The target was the FtsZ C-terminal domain-containing cell division protein from Arcobacteraceae.

Target sequence: MNENIIVDDADYKTILSKGGRVERFSGSFHNNDSEESVLKPIMNDLKYAKGLLVKFTLSNEDLSLGDIEKFMIKINEITNKDAAIIFGVYYEDLKAGTFKCDILISGLPEN

Starting minibinder sequence: SLSAEEVLNALQELLDALRRGEITVEEMLEIVYEIFREAKLSEEDFERIMIKLFREFRHLAQTIVEIWKVYRRVKEEQ

Backbone model:
């Protein structure tokens, strides 16, 4: 079932309003990739973030919200309970079994 | 016995009560557990419900993910 969960400018403003250092993450993955392998580059940022805007773009041929459930759960487990998290879900004509993940990370401590 | 629409309505009411501070997350999740035990939702119906919750309660995404974990726990027990 291919129903978007749309994020808008207000959502971006909410996440960016957390202040602090901002980081961005982007990648293309297979739905069978482990949570650890997908999130490894940003594991520490997730722990300290005050805001996350997480956008998934799924292959419209064969993926649905359930196929990224494990990634949403893992992000929730790593991230501080007080952080603001917004999920977006989109569909594009991607290679079967694949998805893109784009994450805006805000509120990080300064270096 | 509970239809997918009845489950959605119940979850919406619980999330509204949570936003108003009338219940805690823990109290809500205990009720959610019983709802899922009674309803025995299919994966397809559950996903439709989750999409609607993420759309309607965009700032409660962490709580909605916790609801998802409860569903998974109930399905494993069944």
């Amino acid at each position: 079932m291919n129903e978007n969960i749309i994020v808008d400018d207000a959502d971006y403003k909410t996440i960016l309003s957390k202040g602090g250092r901002v980081e961005r993450f982007s990648g293309s993955f297979h739905n069978n990739d482990s949570e650890e392998s997908v999130l490894k580059p940003i594991m520490n940022d997730l722990k300290y973030a005050k805001g996350l805007l997480v956008k998934f773009t799924l292959s419209n041929e064969d993926l649905s919200l359930g196929d990224i459930e494990k990634f949403m759960i893992k992000i929730n487990e790593i991230t501080n309970k007080d952080a603001a998290i917004i999920f977006g879900v989109y569909y594009e004509d991607l290679k079967a079994g694949t998805f893109k993940c784009d994450i805006l990370i805000s509120g990080l401590p300064e270096n | 016995s509970l239809s997918a629409e009845e489950v959605l309505n119940a979850l919406q009411e619980l999330l509204d009560a949570l936003r108003r501070g009338e219940i805690t997350v823990e109290e809500m999740l205990e009720i959610v557990y019983e709802i899922f035990r009674e309803a025995k939702l299919s994966e397809e119906d559950f996903e439709r419900i989750m999409i609607k919750l993420f759309r309607e309660f965009r700032h409660l995404a962490q709580t909605i993910v916790e609801i998802w974990k409860v569903y998974r726990r109930v399905k494993e027990e069944q």

All structures and outcomes described here were computed, and none was measured in an experiment.

The first mutant changed I to K at position 51 and W to N at position 68. Introduced into the binder, these edits gave a predicted affinity far below that of the starting design, which remained the baseline. In the binder's third helix, I51 had rested against target E3. In its fourth, W68 had covered target L65, G66, E69 and M72 and hydrogen-bonded to E69. The mutant could not be placed reliably on the target. Losing nonpolar surface at both positions was a possible cause.

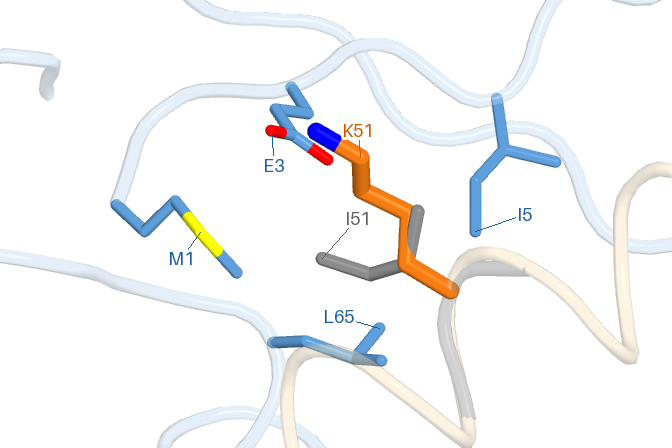
I to K at position 51, overlaid on the earlier pose, with the old side chain gray, the new one orange and target M1, E3, I5 and L65 blue. These views use one predicted model apiece and draw its polar contacts as dashes; the description keeps to bonds found in a majority of the models.

With Q to V at position 62 and R to K at position 72 in place, predicted binding was much weaker than for the baseline. Binder Q62, in the fourth helix, had hydrogen-bonded to target N76 and the backbone of N80. Valine, whose side chain cannot form hydrogen bonds, kept only the packing against target I85. Binder K72 preserved the salt bridge to target E69, so position 62 seemed the likelier cause, although binder V65 and W68 also lost some packing.

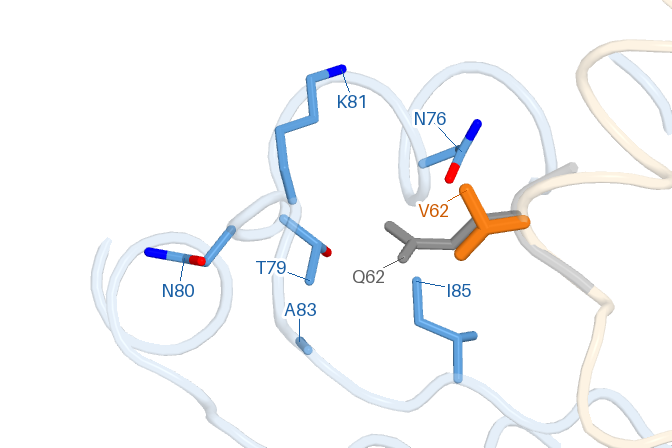
Q to V at position 62, near target N76, N80 and I85.

Changing I to T at position 51 and W to M at position 68 was a predicted gain for binding. Binder T51 lay against target I5 instead of E3. Binder M68 still met target L65, E69 and M72, without tryptophan's G66 contact or its hydrogen bond to E69. A flexible nonpolar chain apparently sufficed on this patch, though neither edit could be credited alone. Both were carried forward in the new baseline.

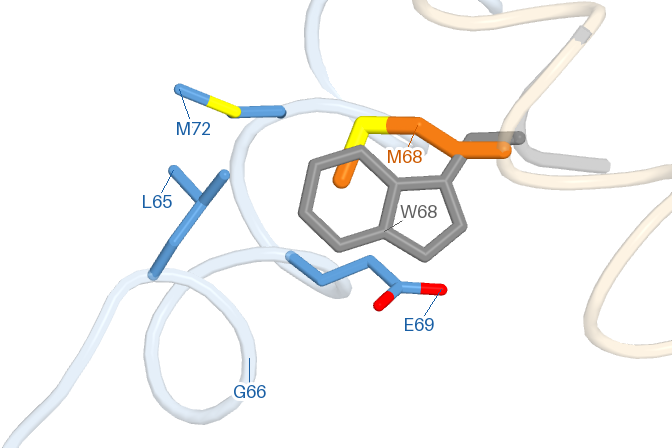
W to M at position 68, with target L65, G66, E69 and M72.

It seemed that A to W at position 61 and V to T at position 65 left modelled affinity far lower. In the fourth helix, binder A61 had touched only target F87, whereas tryptophan also reached M72, I75 and I85. The more polar T65 kept target I73 and N76 but lost M72 and F87, and binder Q62 lost a hydrogen bond to target N76. The added contacts, including some elsewhere, apparently did not offset the disturbance.

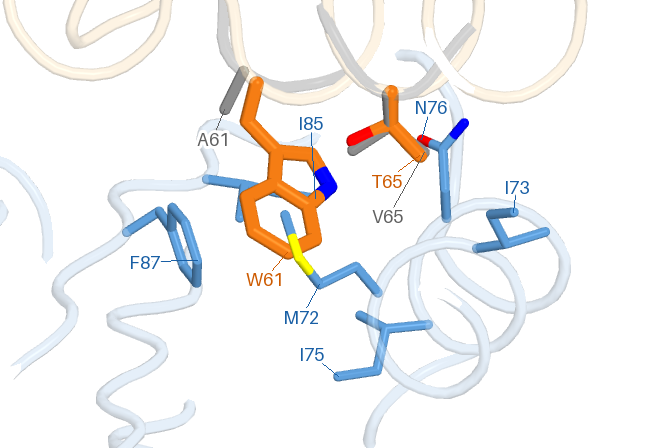
V to T at position 65 and A to W at position 61, among target M72, N76, I85 and F87.

After R to N at position 55 and Q to D at position 62, the modelled interface was plausibly much less stable. Binder R55, in the third helix, had lain along target I5 and hydrogen-bonded to the backbone of N4, while binder Q62 had bonded to target N76 and N80. No dependable binding arrangement emerged for the mutant. Both replacements were shorter and may have failed to reach those partners.

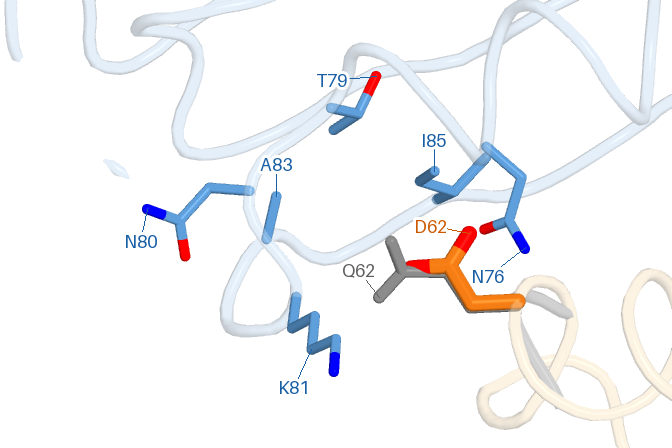
Q to D at position 62, overlaid on the earlier pose, near target N76, N80 and K81.

Introduced together, R to K at position 37 and E to D at position 47 roughly conserved predicted affinity. Position 37, in the second helix, had no lasting contact with the target in either form. In the third helix, D47 retained glutamate's hydrogen bonds to target S64 and the backbone of G66, while its packing shifted from G66 to L65. Either carboxylate appeared able to serve there, and the baseline was kept.

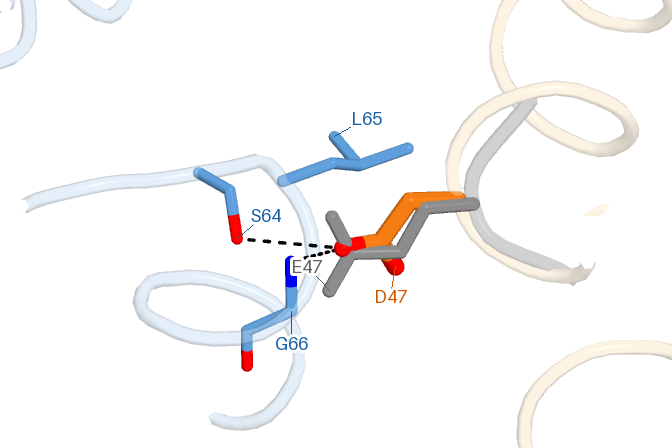
E to D at position 47, beside target S64, L65 and G66.

With A to Y at position 61 and Q to V at position 62, binding was predicted to be weaker than for the baseline. Binder Y61 added target I85 to the existing F87 contact, but V62 again gave up the hydrogen bonds to target N76 and N80. Extra aromatic packing next door seemed a poor substitute for these polar links.

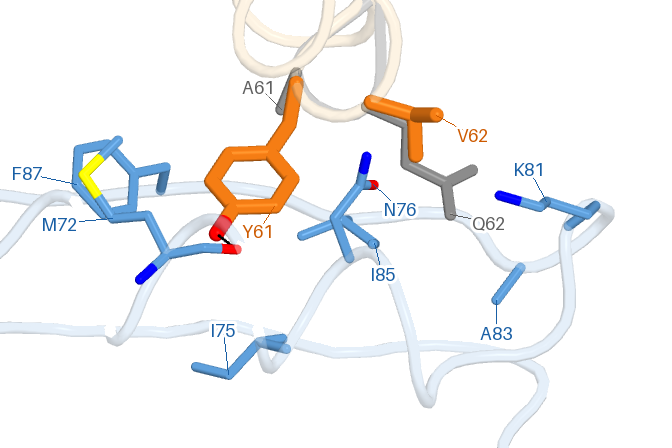
Q to V at position 62 and A to Y at position 61, with target N76, I85 and F87.

The combination of V to F at position 65 and E to D at position 66 was a large loss for computed binding. Binder F65 no longer touched target I73, and the shorter D66 lost glutamate's hydrogen bond to target N76. Binder Q62 also lost its bonds to that asparagine, and binder F54 parted from target F87. The bulky ring may have shifted the fourth helix, at a cost that a new salt bridge from binder K69 to target E77 did not repay.

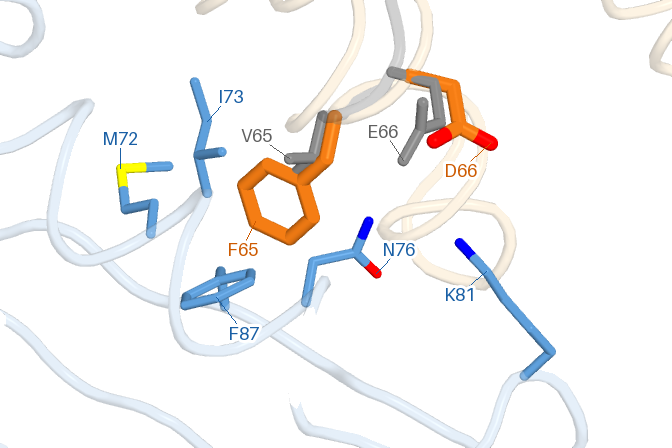
V to F at position 65 and E to D at position 66, near target M72, I73, N76 and F87.

A mutant with A to I at position 61 and R to S at position 72 appeared to leave predicted affinity much lower. Binder A61 had sat against target F87, and binder R72 had formed a salt bridge with target E69. The mutant's placement was too uncertain to read contacts from. Crowding by the branched isoleucine and removal of the positive charge were both reasonable explanations.

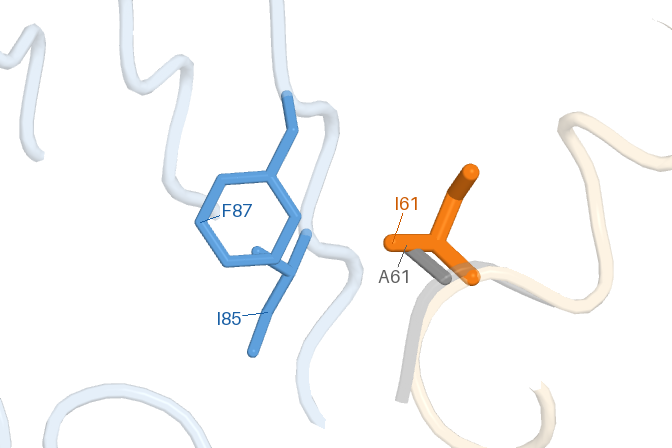
A to I at position 61, with target I85 and F87.

The computed interface after E to F at position 47 was plausibly far less stable. Glutamate had accepted hydrogen bonds from target S64 and the backbone of G66, which a phenyl ring cannot do in its place, and the mutant found no convincing fit. Because this edit came alone, and aspartate had been tolerated, it suggested that the site preferred a hydrogen-bond acceptor to nonpolar bulk.

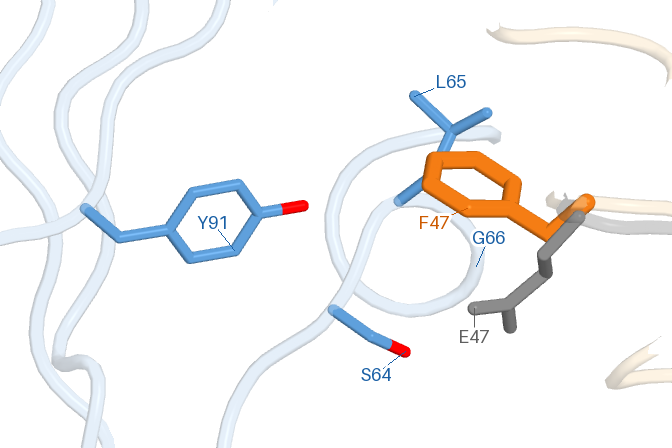
E to F at position 47, overlaid on the earlier pose, near target S64, L65, G66 and Y91.

Introducing Q to E at position 62 and M to L at position 68 compromised predicted affinity. Binder E62 still touched target N76 but made no hydrogen bonds. Glutamate has glutamine's shape without its donor group, so it was probably ill suited to nearby backbone carbonyls. The branched L68 kept target E69 but lost L65 and M72, so either edit could have contributed.

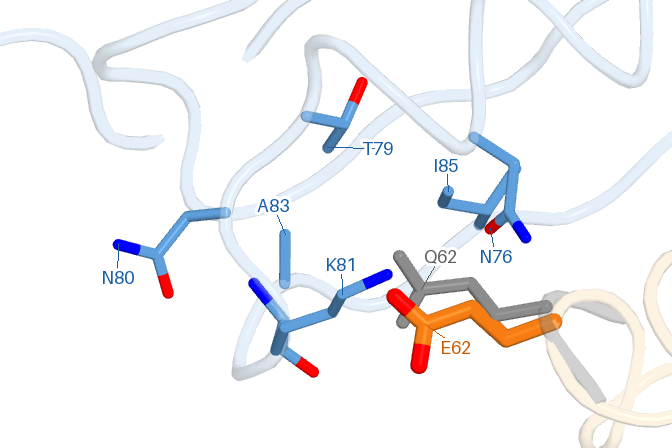
Q to E at position 62, among target N76, T79, N80 and I85.

With F to L at position 46, modelled binding was weaker than for the baseline. Binder F46, in the third helix, had only grazed target E69, and leucine made no persistent contact. The contacts did not explain the decline, though the ring may have supported the binder's own fold.

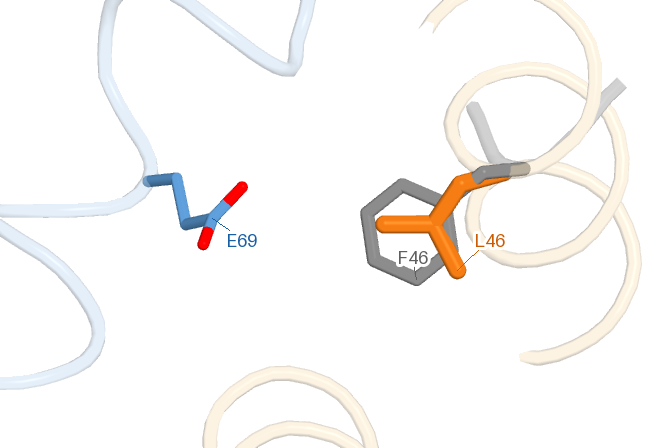
F to L at position 46, with target E69.

Changing H to L at position 59 was predicted to be binding-neutral. In the loop between the binder's third and fourth helices, histidine had lacked a steady partner, whereas leucine settled against target I86. This new nonpolar contact brought no clear benefit, and the edit was not carried forward.

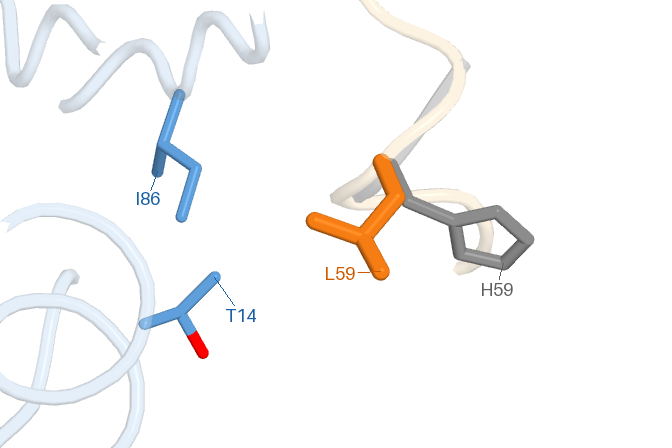
H to L at position 59, near target T14 and I86.

Together, T to L at position 51 and Q to H at position 62 seemed to leave expected affinity lower. Binder L51 kept target I5 and added L65. Binder H62 hydrogen-bonded to target N76 and the backbone of A83, but the bond to target N80 disappeared, as did the one from its own backbone to N76. Binder V65 also lost target M72. The rigid ring may have seated the helix less well, though its effect was not isolated.

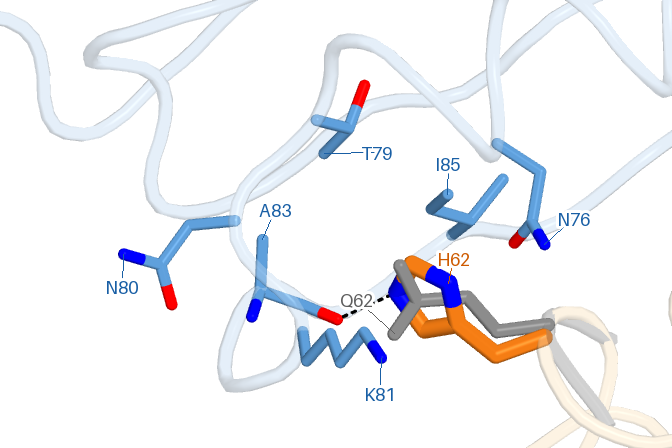
Q to H at position 62, with target N76, T79, N80 and A83.

After Q to K at position 62, the predicted interface was plausibly more stable. Lysine preserved glutamine's hydrogen bonds to target N76 and N80 and its packing against N76, K81 and I85. It added bonds to target T79 and the backbone of N76. A long, flexible chain ending in a charged donor probably suited this cluster of oxygen atoms at the end of a target helix. This mutant became the baseline.

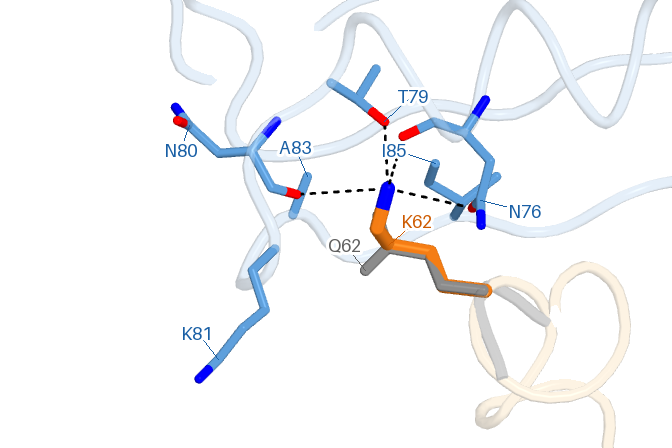
Q to K at position 62, among target N76, T79, N80, K81 and I85.

Placed in that baseline, F to L at position 46 and T to Q at position 51 gave a reduced predicted affinity. Binder L46 again lacked phenylalanine's faint contact with target E69. Binder Q51 traded threonine's steady packing on target I5 for glancing contacts, and binder R55 lost its hydrogen bond to the target's N4 backbone. Since the leucine edit had already been unfavorable alone, glutamine's share was unclear.

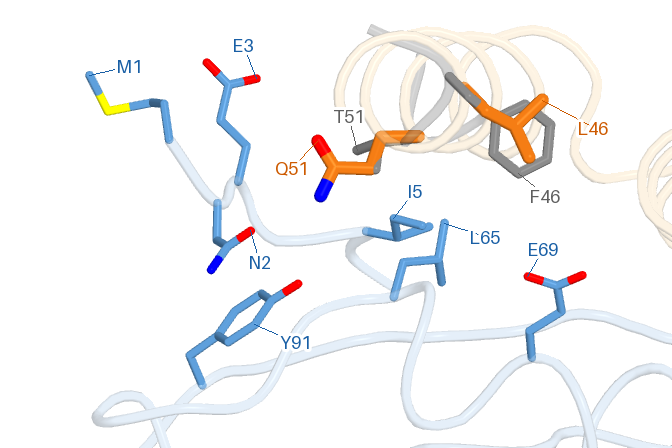
T to Q at position 51 and F to L at position 46, with target E3, I5, L65 and E69.

With R to Q at position 55 and H to E at position 59, computed binding was about the same as for the baseline. Binder Q55 stayed against target I5, added I6, and moved its hydrogen bond from the backbone of N4 to that of I6. Binder H59 had merely brushed target T14 and I86, and E59 found no regular partner. One backbone bond apparently stood in for another, and neither edit was kept.

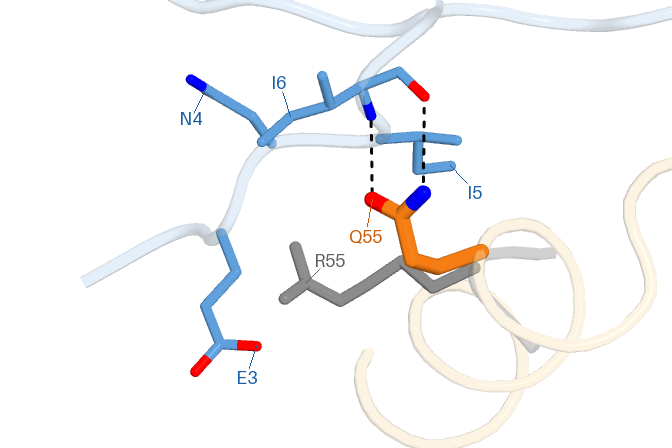
R to Q at position 55, beside target E3, N4, I5 and I6.

The best design overall carried I to T at position 51, Q to K at position 62 and W to M at position 68. It was predicted to bind far better than the starting design, and its interface was modelled with confidence.

Final sequence: SLSAEEVLNALQELLDALRRGEITVEEMLEIVYEIFREAKLSEEDFERIMTKLFREFRHLAKTIVEIMKVYRRVKEEQ

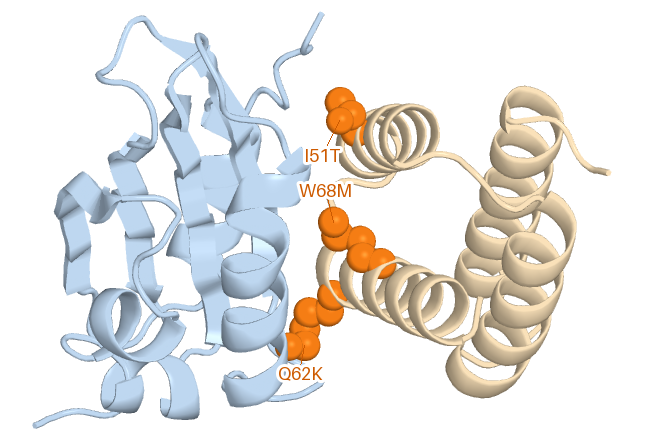
The final complex, with the target pale blue, the binder pale orange and the side chains that differ from the start as orange spheres.

The predictions favored a nonpolar center in which binder F54, A61, V65 and M68 covered target I5, L65, M72, I73 and F87. Small side chains at position 61, valine at 65 and methionine at 68 fared best. Every mutant that enlarged A61 or replaced V65 did worse, although each carried a second edit.

Around that center, the predictions favored well-matched polar groups. The clearest case was binder position 62, where lysine donated hydrogen bonds to target N76, T79 and N80, while mutants containing valine, histidine or an acid fell behind. Position 47 suited a carboxylate of either length facing target S64 and G66, and position 55 accepted arginine or glutamine against the target's N-terminal backbone. The best design also retained salt bridges from binder R58 to target D11 and from binder R72 to target E69, plus a hydrogen bond from binder E66 to target N76.

The predictions argued against phenylalanine at binder position 47, trimming F46 to leucine, and breaking the hydrogen bonds around target N76 for the sake of extra packing.